# Side-chain replacements in a minibinder against a helix-turn-helix protein

The target was a bacterial helix-turn-helix domain-containing protein.

Target sequence: MATKHLNQIDLAARWNISHRTLERWRWTGEGPRFVKLGGRVVYRLEDVEEYEREQIRASTADIPTKPAA

Starting binder sequence: SLFRRVDEVAEERRNEFFANVDLDEPDEAYGTDELNEMFRTVLTGVYGERRGLEMAMDLTEQAKDEAEARGIDPYSEEMFDLAAEILKEFLAQ

The predicted pose of the binder on its target:
């Protein structure tokens, strides 16, 4: 079964942002939820996608011609 | 003393890191978070929550730059030793 997790490098690449931005967000409580388990910081894909949906609704109208904005 | 406090916090963060991390594949983000917490704990204890946090964020970035300049692995024991050194030098000003 394929994992549904992203590490910091994967997420930074997905959003085209610096890994230091993600580090700062974790420290300040911003950004998507994350998990610290087994000495790793990982982001569950479902939490990343939820954050993306929330950011789309907050910044633009949600008038979908498709299922996701 | 402040220097003793720095050493105590560094040991706590080092122990937490090595108790949890997979030494064969250490996670950079996890180590960075432990390092950030080390600076936060020390500096907020000395300068207060608001000012200490601002200082910790600045000093942590400087420490990462210094580690890169020295070729220090952020997941090594050297990183925690470097951080303690930087904190002590900062507090001695």
């Amino acid at each position: 079964m394929a994992t549904k997790h992203l590490n910091q490098i994967d997420l930074a690449a997905r959003w085209n942002i610096s890994h230091r931005t993600l580090e700062r967000w974790r420290w300040t409580g911003e950004g998507p939820r994350f998990v610290k388990l087994g000495g790793r910081v990982v982001y569950r894909l479902e939490d990343v996608e939820e954050y993306e949906r929330e950011q789309i609704r907050a910044s633009t109208a949600d008038i979908p011609t498709k299922p996701a904005a | 003393s402040l220097f003793r406090r720095v050493d105590e916090v560094a040991e706590e963060r080092r122990n937490e890191f090595f108790a949890n991390v997979d030494l064969d594949e250490p996670d950079e983000a996890y180590g960075t978070d432990e390092l950030n917490e080390m600076f936060r704990t020390v500096l907020t204890g000395v300068y207060g929550e608001r000012r200490g946090l601002e200082m910790a964020m600045d000093l942590t970035e400087q420490a990462k730059d210094e580690a890169e300049a020295r070729g220090i692995d952020p997941y090594s024991e050297e990183m925690f030793d470097l951080a303690a050194e930087i904190l002590k030098e900062f507090l001695a000003q």

All structures and changes in binding described here were computed, and none was checked by measurement.

1. D33S shortened an aspartate in the binder's second helix that formed salt bridges with the target's Arg26 and Lys36. Compared with the parent sequence, the binder carrying D33S showed a predicted loss of affinity. The design could not be placed reliably on the target and was dropped. Serine probably gave up the charge pairing without offering enough side chain to pack in its place.

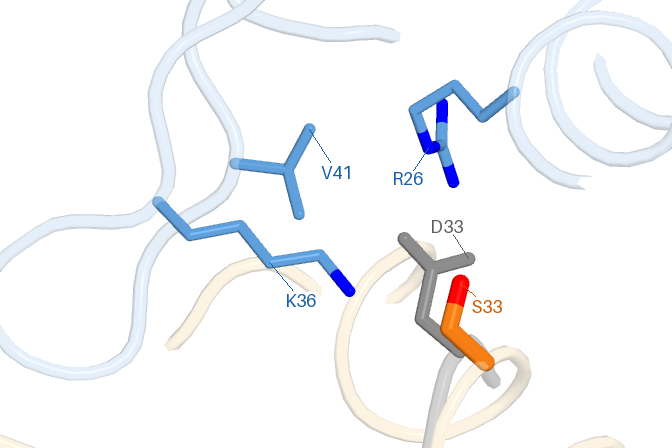
D33S laid onto the parent pose, with the old side chain in gray, the new one in orange and target residues Arg26, Lys36 and Val41 in blue. The close-ups each come from a single predicted structure, whose polar contacts are dashed; the text goes by what most predictions agree on, which may be fewer bonds.

2. R40Y put a tyrosine in helix 2, where the binder's Arg40 lay against the target's Trp27. As a result, predicted affinity decreased, and Arg40 stayed. No convincing bound arrangement emerged. Arginine can lay its flexible chain and flat, charged tip against an aromatic ring, a fit that the stiffer tyrosine may have been unable to copy.

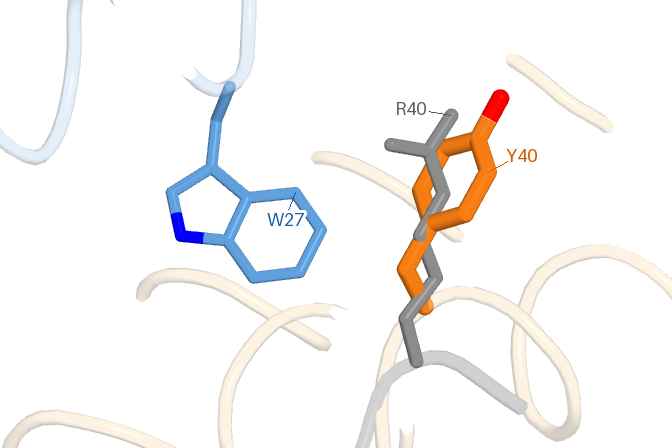
R40Y beside the target's Trp27.

3. R40E reversed the charge of that same binder arginine next to the target's Trp27. The way I read the prediction, this was a loss for binding. The binder's position became uncertain, so I can only infer that a shorter, negative side chain made a poor partner for the electron-rich tryptophan ring.

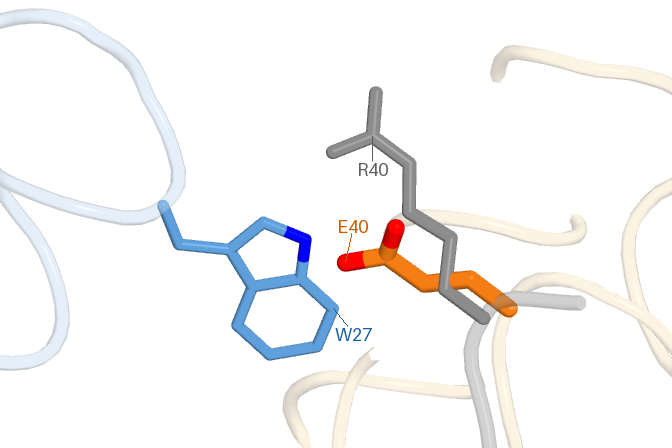
R40E overlaid on the parent pose, with the target's Trp27.

4. A56W greatly enlarged an alanine in the binder's third helix that also touched the target's Trp27. Relative to the parent sequence, this design lost modelled affinity. It had no well-defined place on the target, perhaps because a rigid double ring needed more room than this spot offered.

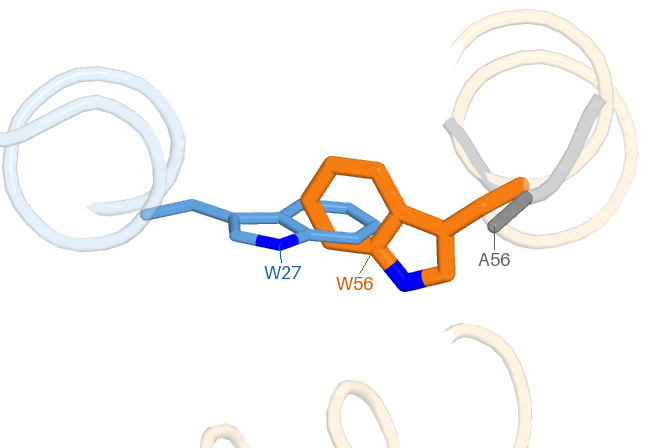
A56W superimposed on the parent pose near the target's Trp27.

5. M57D replaced a helix 3 methionine that rested against the target's Arg24 and Trp27. With this replacement, computed affinity fell, and no dependable complex was found. Aspartate might seem a natural partner for Arg24, but it likely lacked the reach and nonpolar surface that methionine supplied.

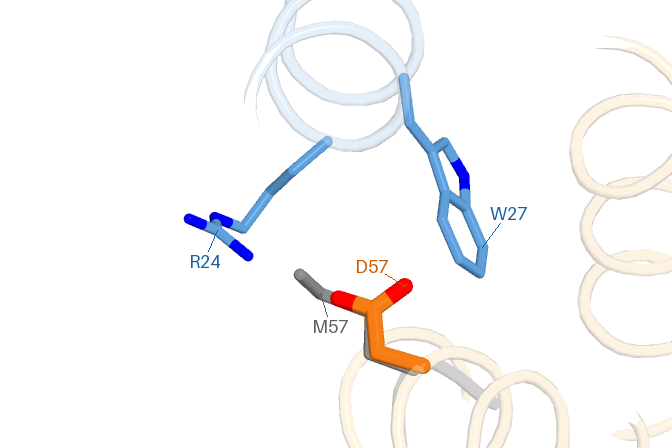
M57D laid onto the parent pose, with the target's Arg24 and Trp27.

6. N36R changed a helix 2 asparagine that sat against the target's Trp27. As I see it, the prediction marked a loss for binding. The modelled placement was too uncertain to give contacts. A long, charged side chain may have been hard to accommodate so close to the ring, and the starting binder remained the parent sequence.

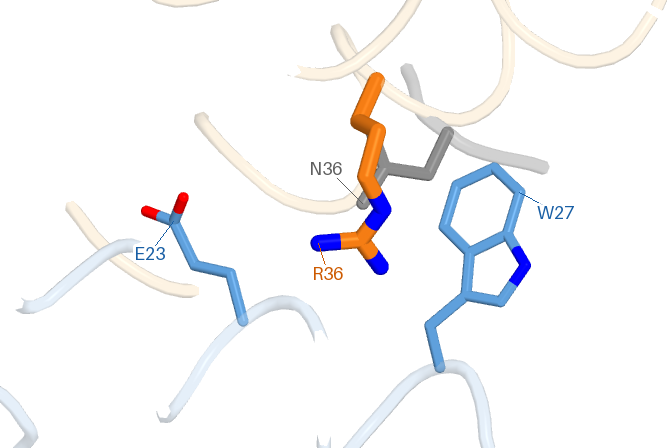
N36R with the target's Glu23 and Trp27.

7. D33M exchanged the binder aspartate that paired with the target's Arg26 and Lys36 for methionine. In comparison to the parent sequence, predicted affinity was about unchanged, and Asp33 was kept. Met33 nestled against the target's Phe34, Lys36 and Val41, while the target's Trp27 lost touch with binder Arg40 and Ala56 and met Thr60 instead. Nonpolar packing apparently made up for the missing salt bridges, which serine had been too small to do.

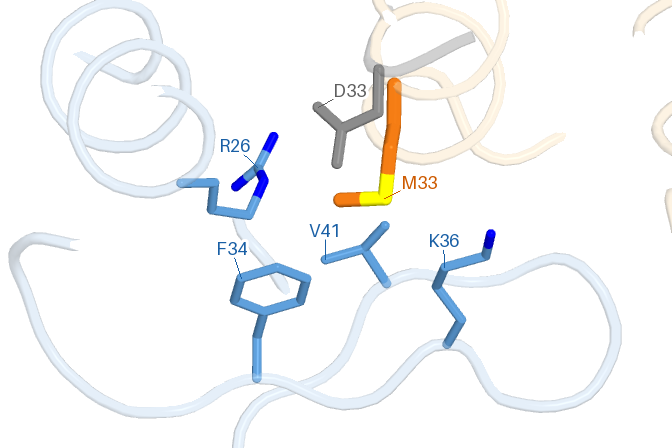
D33M among the target's Arg26, Phe34, Lys36 and Val41.

8. A56L placed leucine at the helix 3 alanine bordering the target's Trp27. Predicted affinity held, and the replacement was not carried forward. Leu56 made no lasting contact with the target. This suggested that the alanine's contact was dispensable, and that the trouble with tryptophan had been its bulk or shape.

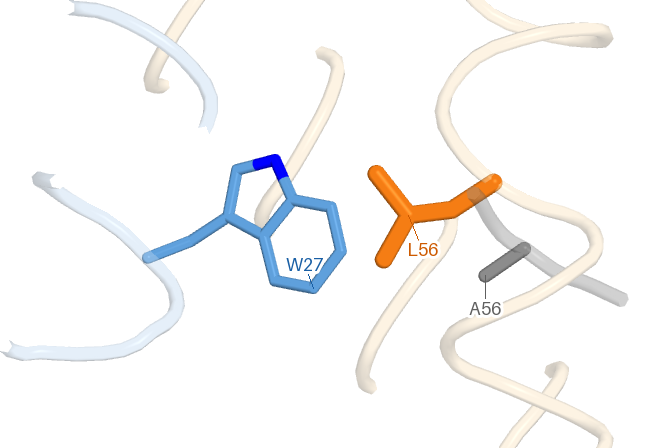
A56L near the target's Trp27.

9. M57R swapped the binder methionine lying against the target's Arg24 and Trp27 for arginine. I read the computed result as a loss for binding. No trustworthy pose came out of it. The new positive charge may have repelled Arg24, but since aspartate had also fared poorly, the simpler inference was that this position preferred an uncharged, greasy side chain.

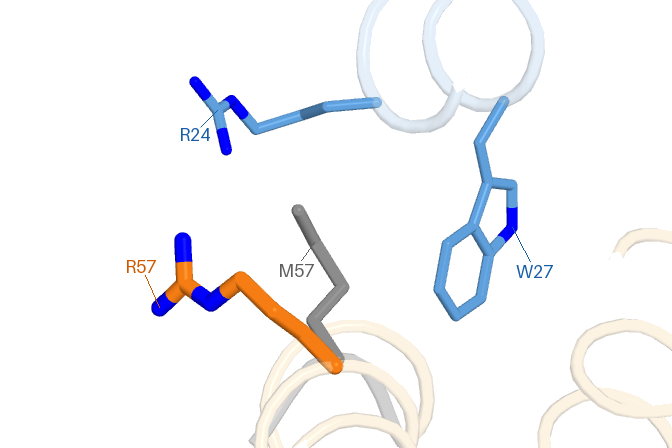
M57R overlaid on the parent pose, with the target's Arg24 and Trp27.

10. D22G removed the side chain of a binder loop aspartate that only grazed the target's Gly38 and Arg40. Set against the parent sequence, the design showed a drop in predicted affinity, and its position on the target was unresolved. Such light contacts hardly explained that. Glycine may have loosened the stretch leading to the binder's Glu25 and Asp27, which both engaged the target's Arg40.

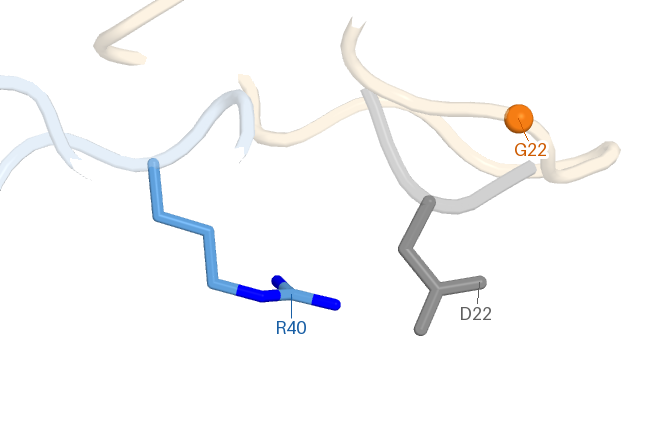
D22G near the target's Arg40.

11. E85S altered a glutamate in the binder's fourth helix that had no stable contact with the target. Expected affinity stayed about level, so Glu85 remained. Ser85 made no contact either, yet the pose shifted: binder Tyr75 gained a hydrogen bond to the target's His19, while binder Asp27 let go of the target's Arg40 and Val41. The gains and losses may have cancelled, though nothing at position 85 explained the movement.

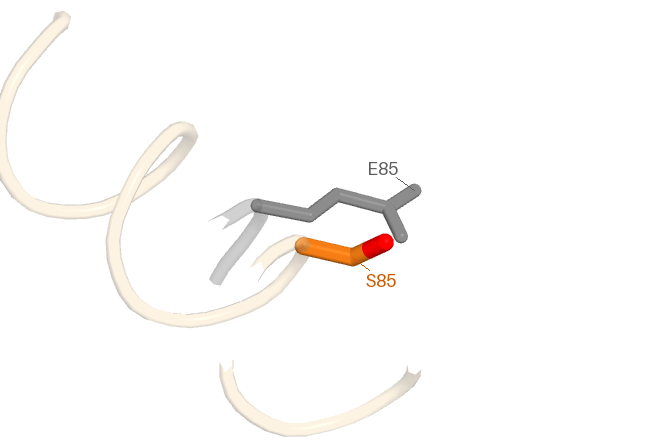
E85S, with no target residue close enough to draw.

12. D33F brought an aromatic ring to the binder position that formed salt bridges with the target's Arg26 and Lys36. To my eye, the prediction made this a non-event for binding. Phe33 leaned on the target's Phe34 and Lys36, while binder Arg13 and Glu28 came near like charges on the target, Lys36 and Glu23 respectively. As with methionine, packing seemed to substitute for charge pairing without bettering it.

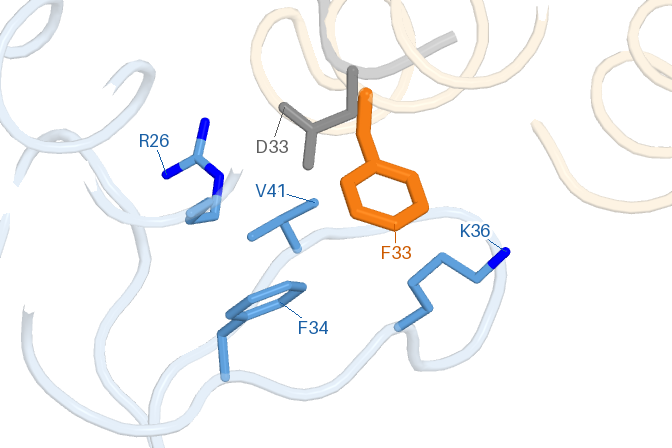
D33F among the target's Arg26, Phe34, Lys36 and Val41.

13. E12D trimmed a glutamate in the binder's first helix that made no consistent contact with the target. Next to the parent sequence, the design showed essentially no change in computed affinity and was set aside. Asp12 likewise found no partner, as might be expected of a replacement that kept the same charge outside the interface.

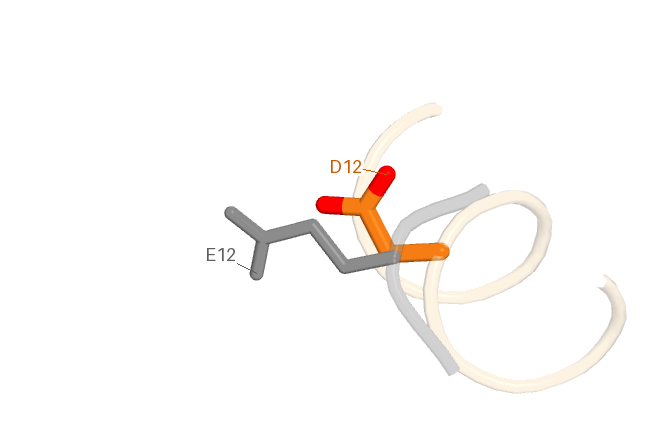
E12D, with no target residue within drawing distance.

14. D27I replaced a binder loop aspartate that lay along the target's Arg40 and hydrogen-bonded to the backbone of its Val41. Modelled affinity held, and Asp27 was retained. Ile27 had no persistent contact, and the binder shifted, forming hydrogen bonds through the backbone of its Glu16 and Glu28 to the target's Gly39 and Gln8, respectively. These may have offset the loss of a hydrogen bond that isoleucine's side chain could not make.

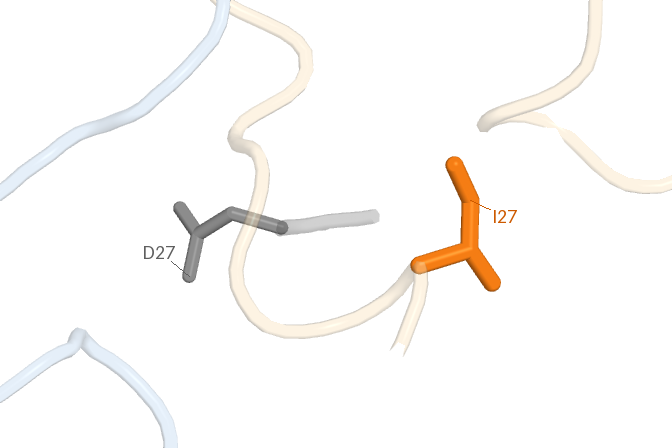
D27I, with the old binder laid onto the new pose and no target residue near enough to show.

15. N36I substituted isoleucine for the helix 2 asparagine touching the target's Trp27. The way I see it, this was a large predicted gain for binding, and the design became the parent sequence. Ile36 kept the contact with Trp27, and binder Glu37 joined it as Ala56 and Met57 left the ring. Binder Asp58 also took over from Glu61 in a salt bridge with the target's Arg20. A compact hydrocarbon side chain probably matched the broad tryptophan face better than polar asparagine or charged arginine.

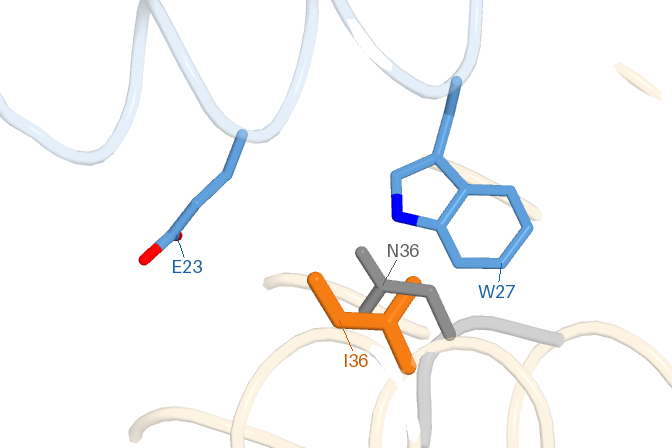
N36I with the target's Glu23 and Trp27.

16. G31R, made with Ile36 in place, added a long, charged side chain at a helix 2 glycine that had no regular contact with the target. Compared with the new parent sequence, predicted affinity was about the same, and Gly31 stayed. Arg31 did not engage the target either, presumably because this position faced away from it.

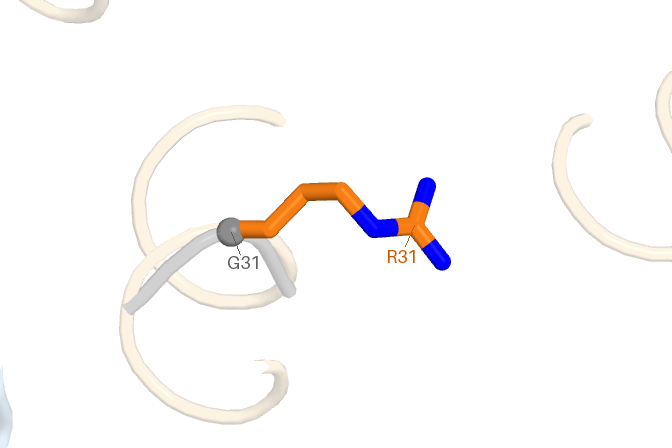
G31R, with no target residue close enough to appear.

17. D27M put methionine in place of the binder aspartate that held the target's Arg40 and the backbone of Val41. As a result, predicted affinity decreased sharply, and the design was discarded. Met27 found no stable partner and the pose moved. New hydrogen bonds resembled those seen with D27I, but binder Glu25 lost a backbone hydrogen bond to the target's Arg40, and binder Ala29 left Gln8 and Val41. The contacts did not fully explain why D27I had been tolerated. Because the parent sequences differed, one possibility is that shifting cost more once Ile36 had improved the fit.

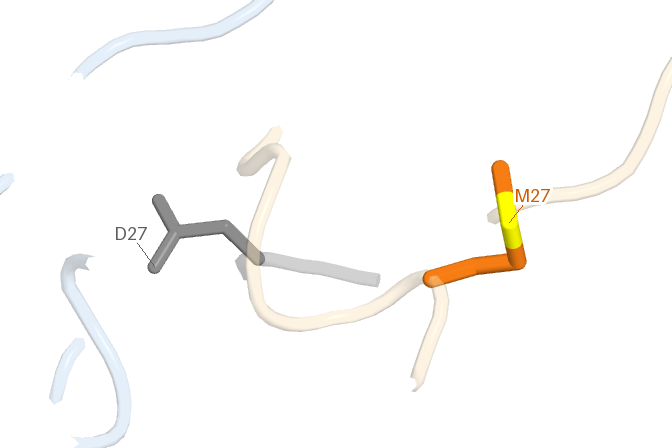
D27M, with the old binder overlaid on the new pose and no target residue in range.

18. F39A cut back a helix 2 phenylalanine that had no sustained contact with the target. I read the prediction as a gain for binding, and the replacement was kept. Ala39 made no contact either, but the charge pairs along helix 3 rearranged. Binder Asp58 moved from the target's Arg20 to Arg24, and binder Asp65 paired with Arg20. Binder Glu61 also paired with Arg24 and no longer sat near the target's like-charged Glu23. Removing the ring may have let the helices settle so that their charges lined up better.

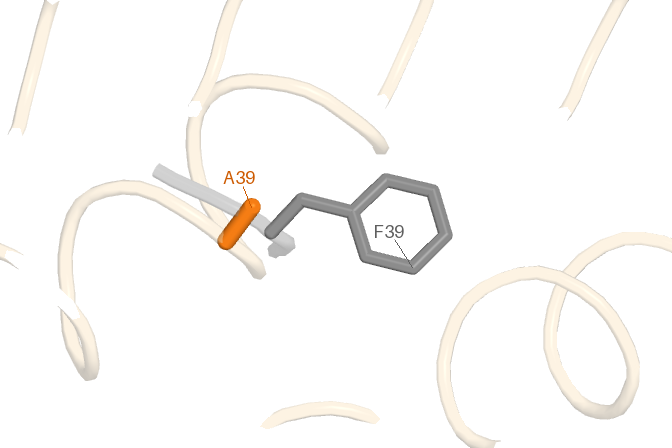
F39A, with no target residue near enough to draw.

The best design overall was N36I+F39A, which was predicted to bind far better than the starting binder and had a confidently modelled interface.

Final binder sequence: SLFRRVDEVAEERRNEFFANVDLDEPDEAYGTDELIEMARTVLTGVYGERRGLEMAMDLTEQAKDEAEARGIDPYSEEMFDLAAEILKEFLAQ

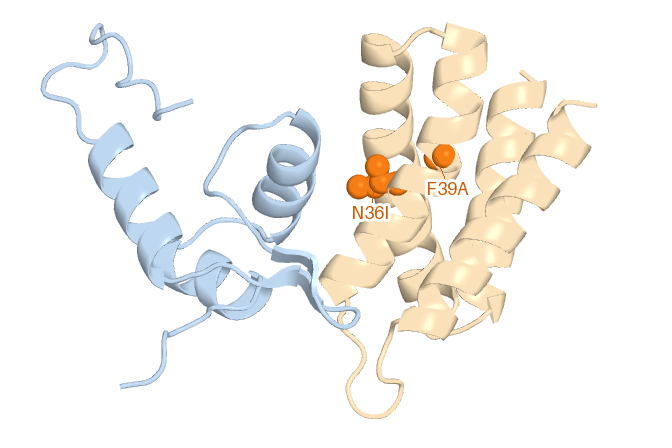
The whole final complex, with the target in pale blue, the binder in pale orange and the side chains of N36I+F39A as orange spheres.

So what did this target want from a binder? The predictions favored nonpolar packing around its Trp27, which in the final design was surrounded by the binder's Asp33, Ile36, Glu37, Arg40 and Leu53. Position 36 did best with a compact hydrophobic side chain, and position 40 with arginine. Position 33 seemed to need either an acid to pair with the target's Arg26 and Lys36, or enough nonpolar bulk to pack against its Phe34 and Lys36.

The favored pose also matched charges along helix 3, where binder Asp58 and Glu61 met the target's Arg24, Asp65 met Arg20, and Lys64 met Glu23, with binder Met57 resting against Arg24. Elsewhere, the binder's Glu25, Asp27, Ala29 and Tyr30 gripped the target strand bearing Arg40 and Val41, and a hydrogen-bonding aspartate was the safest choice at position 27. Alanine was preferred to phenylalanine at position 39, apparently for indirect reasons.

On the binder, the predictions argued against serine at 33, arginine at 36, tyrosine or glutamate at 40, tryptophan at 56, a charge of either sign at 57, methionine at 27 and glycine in the loop at 22.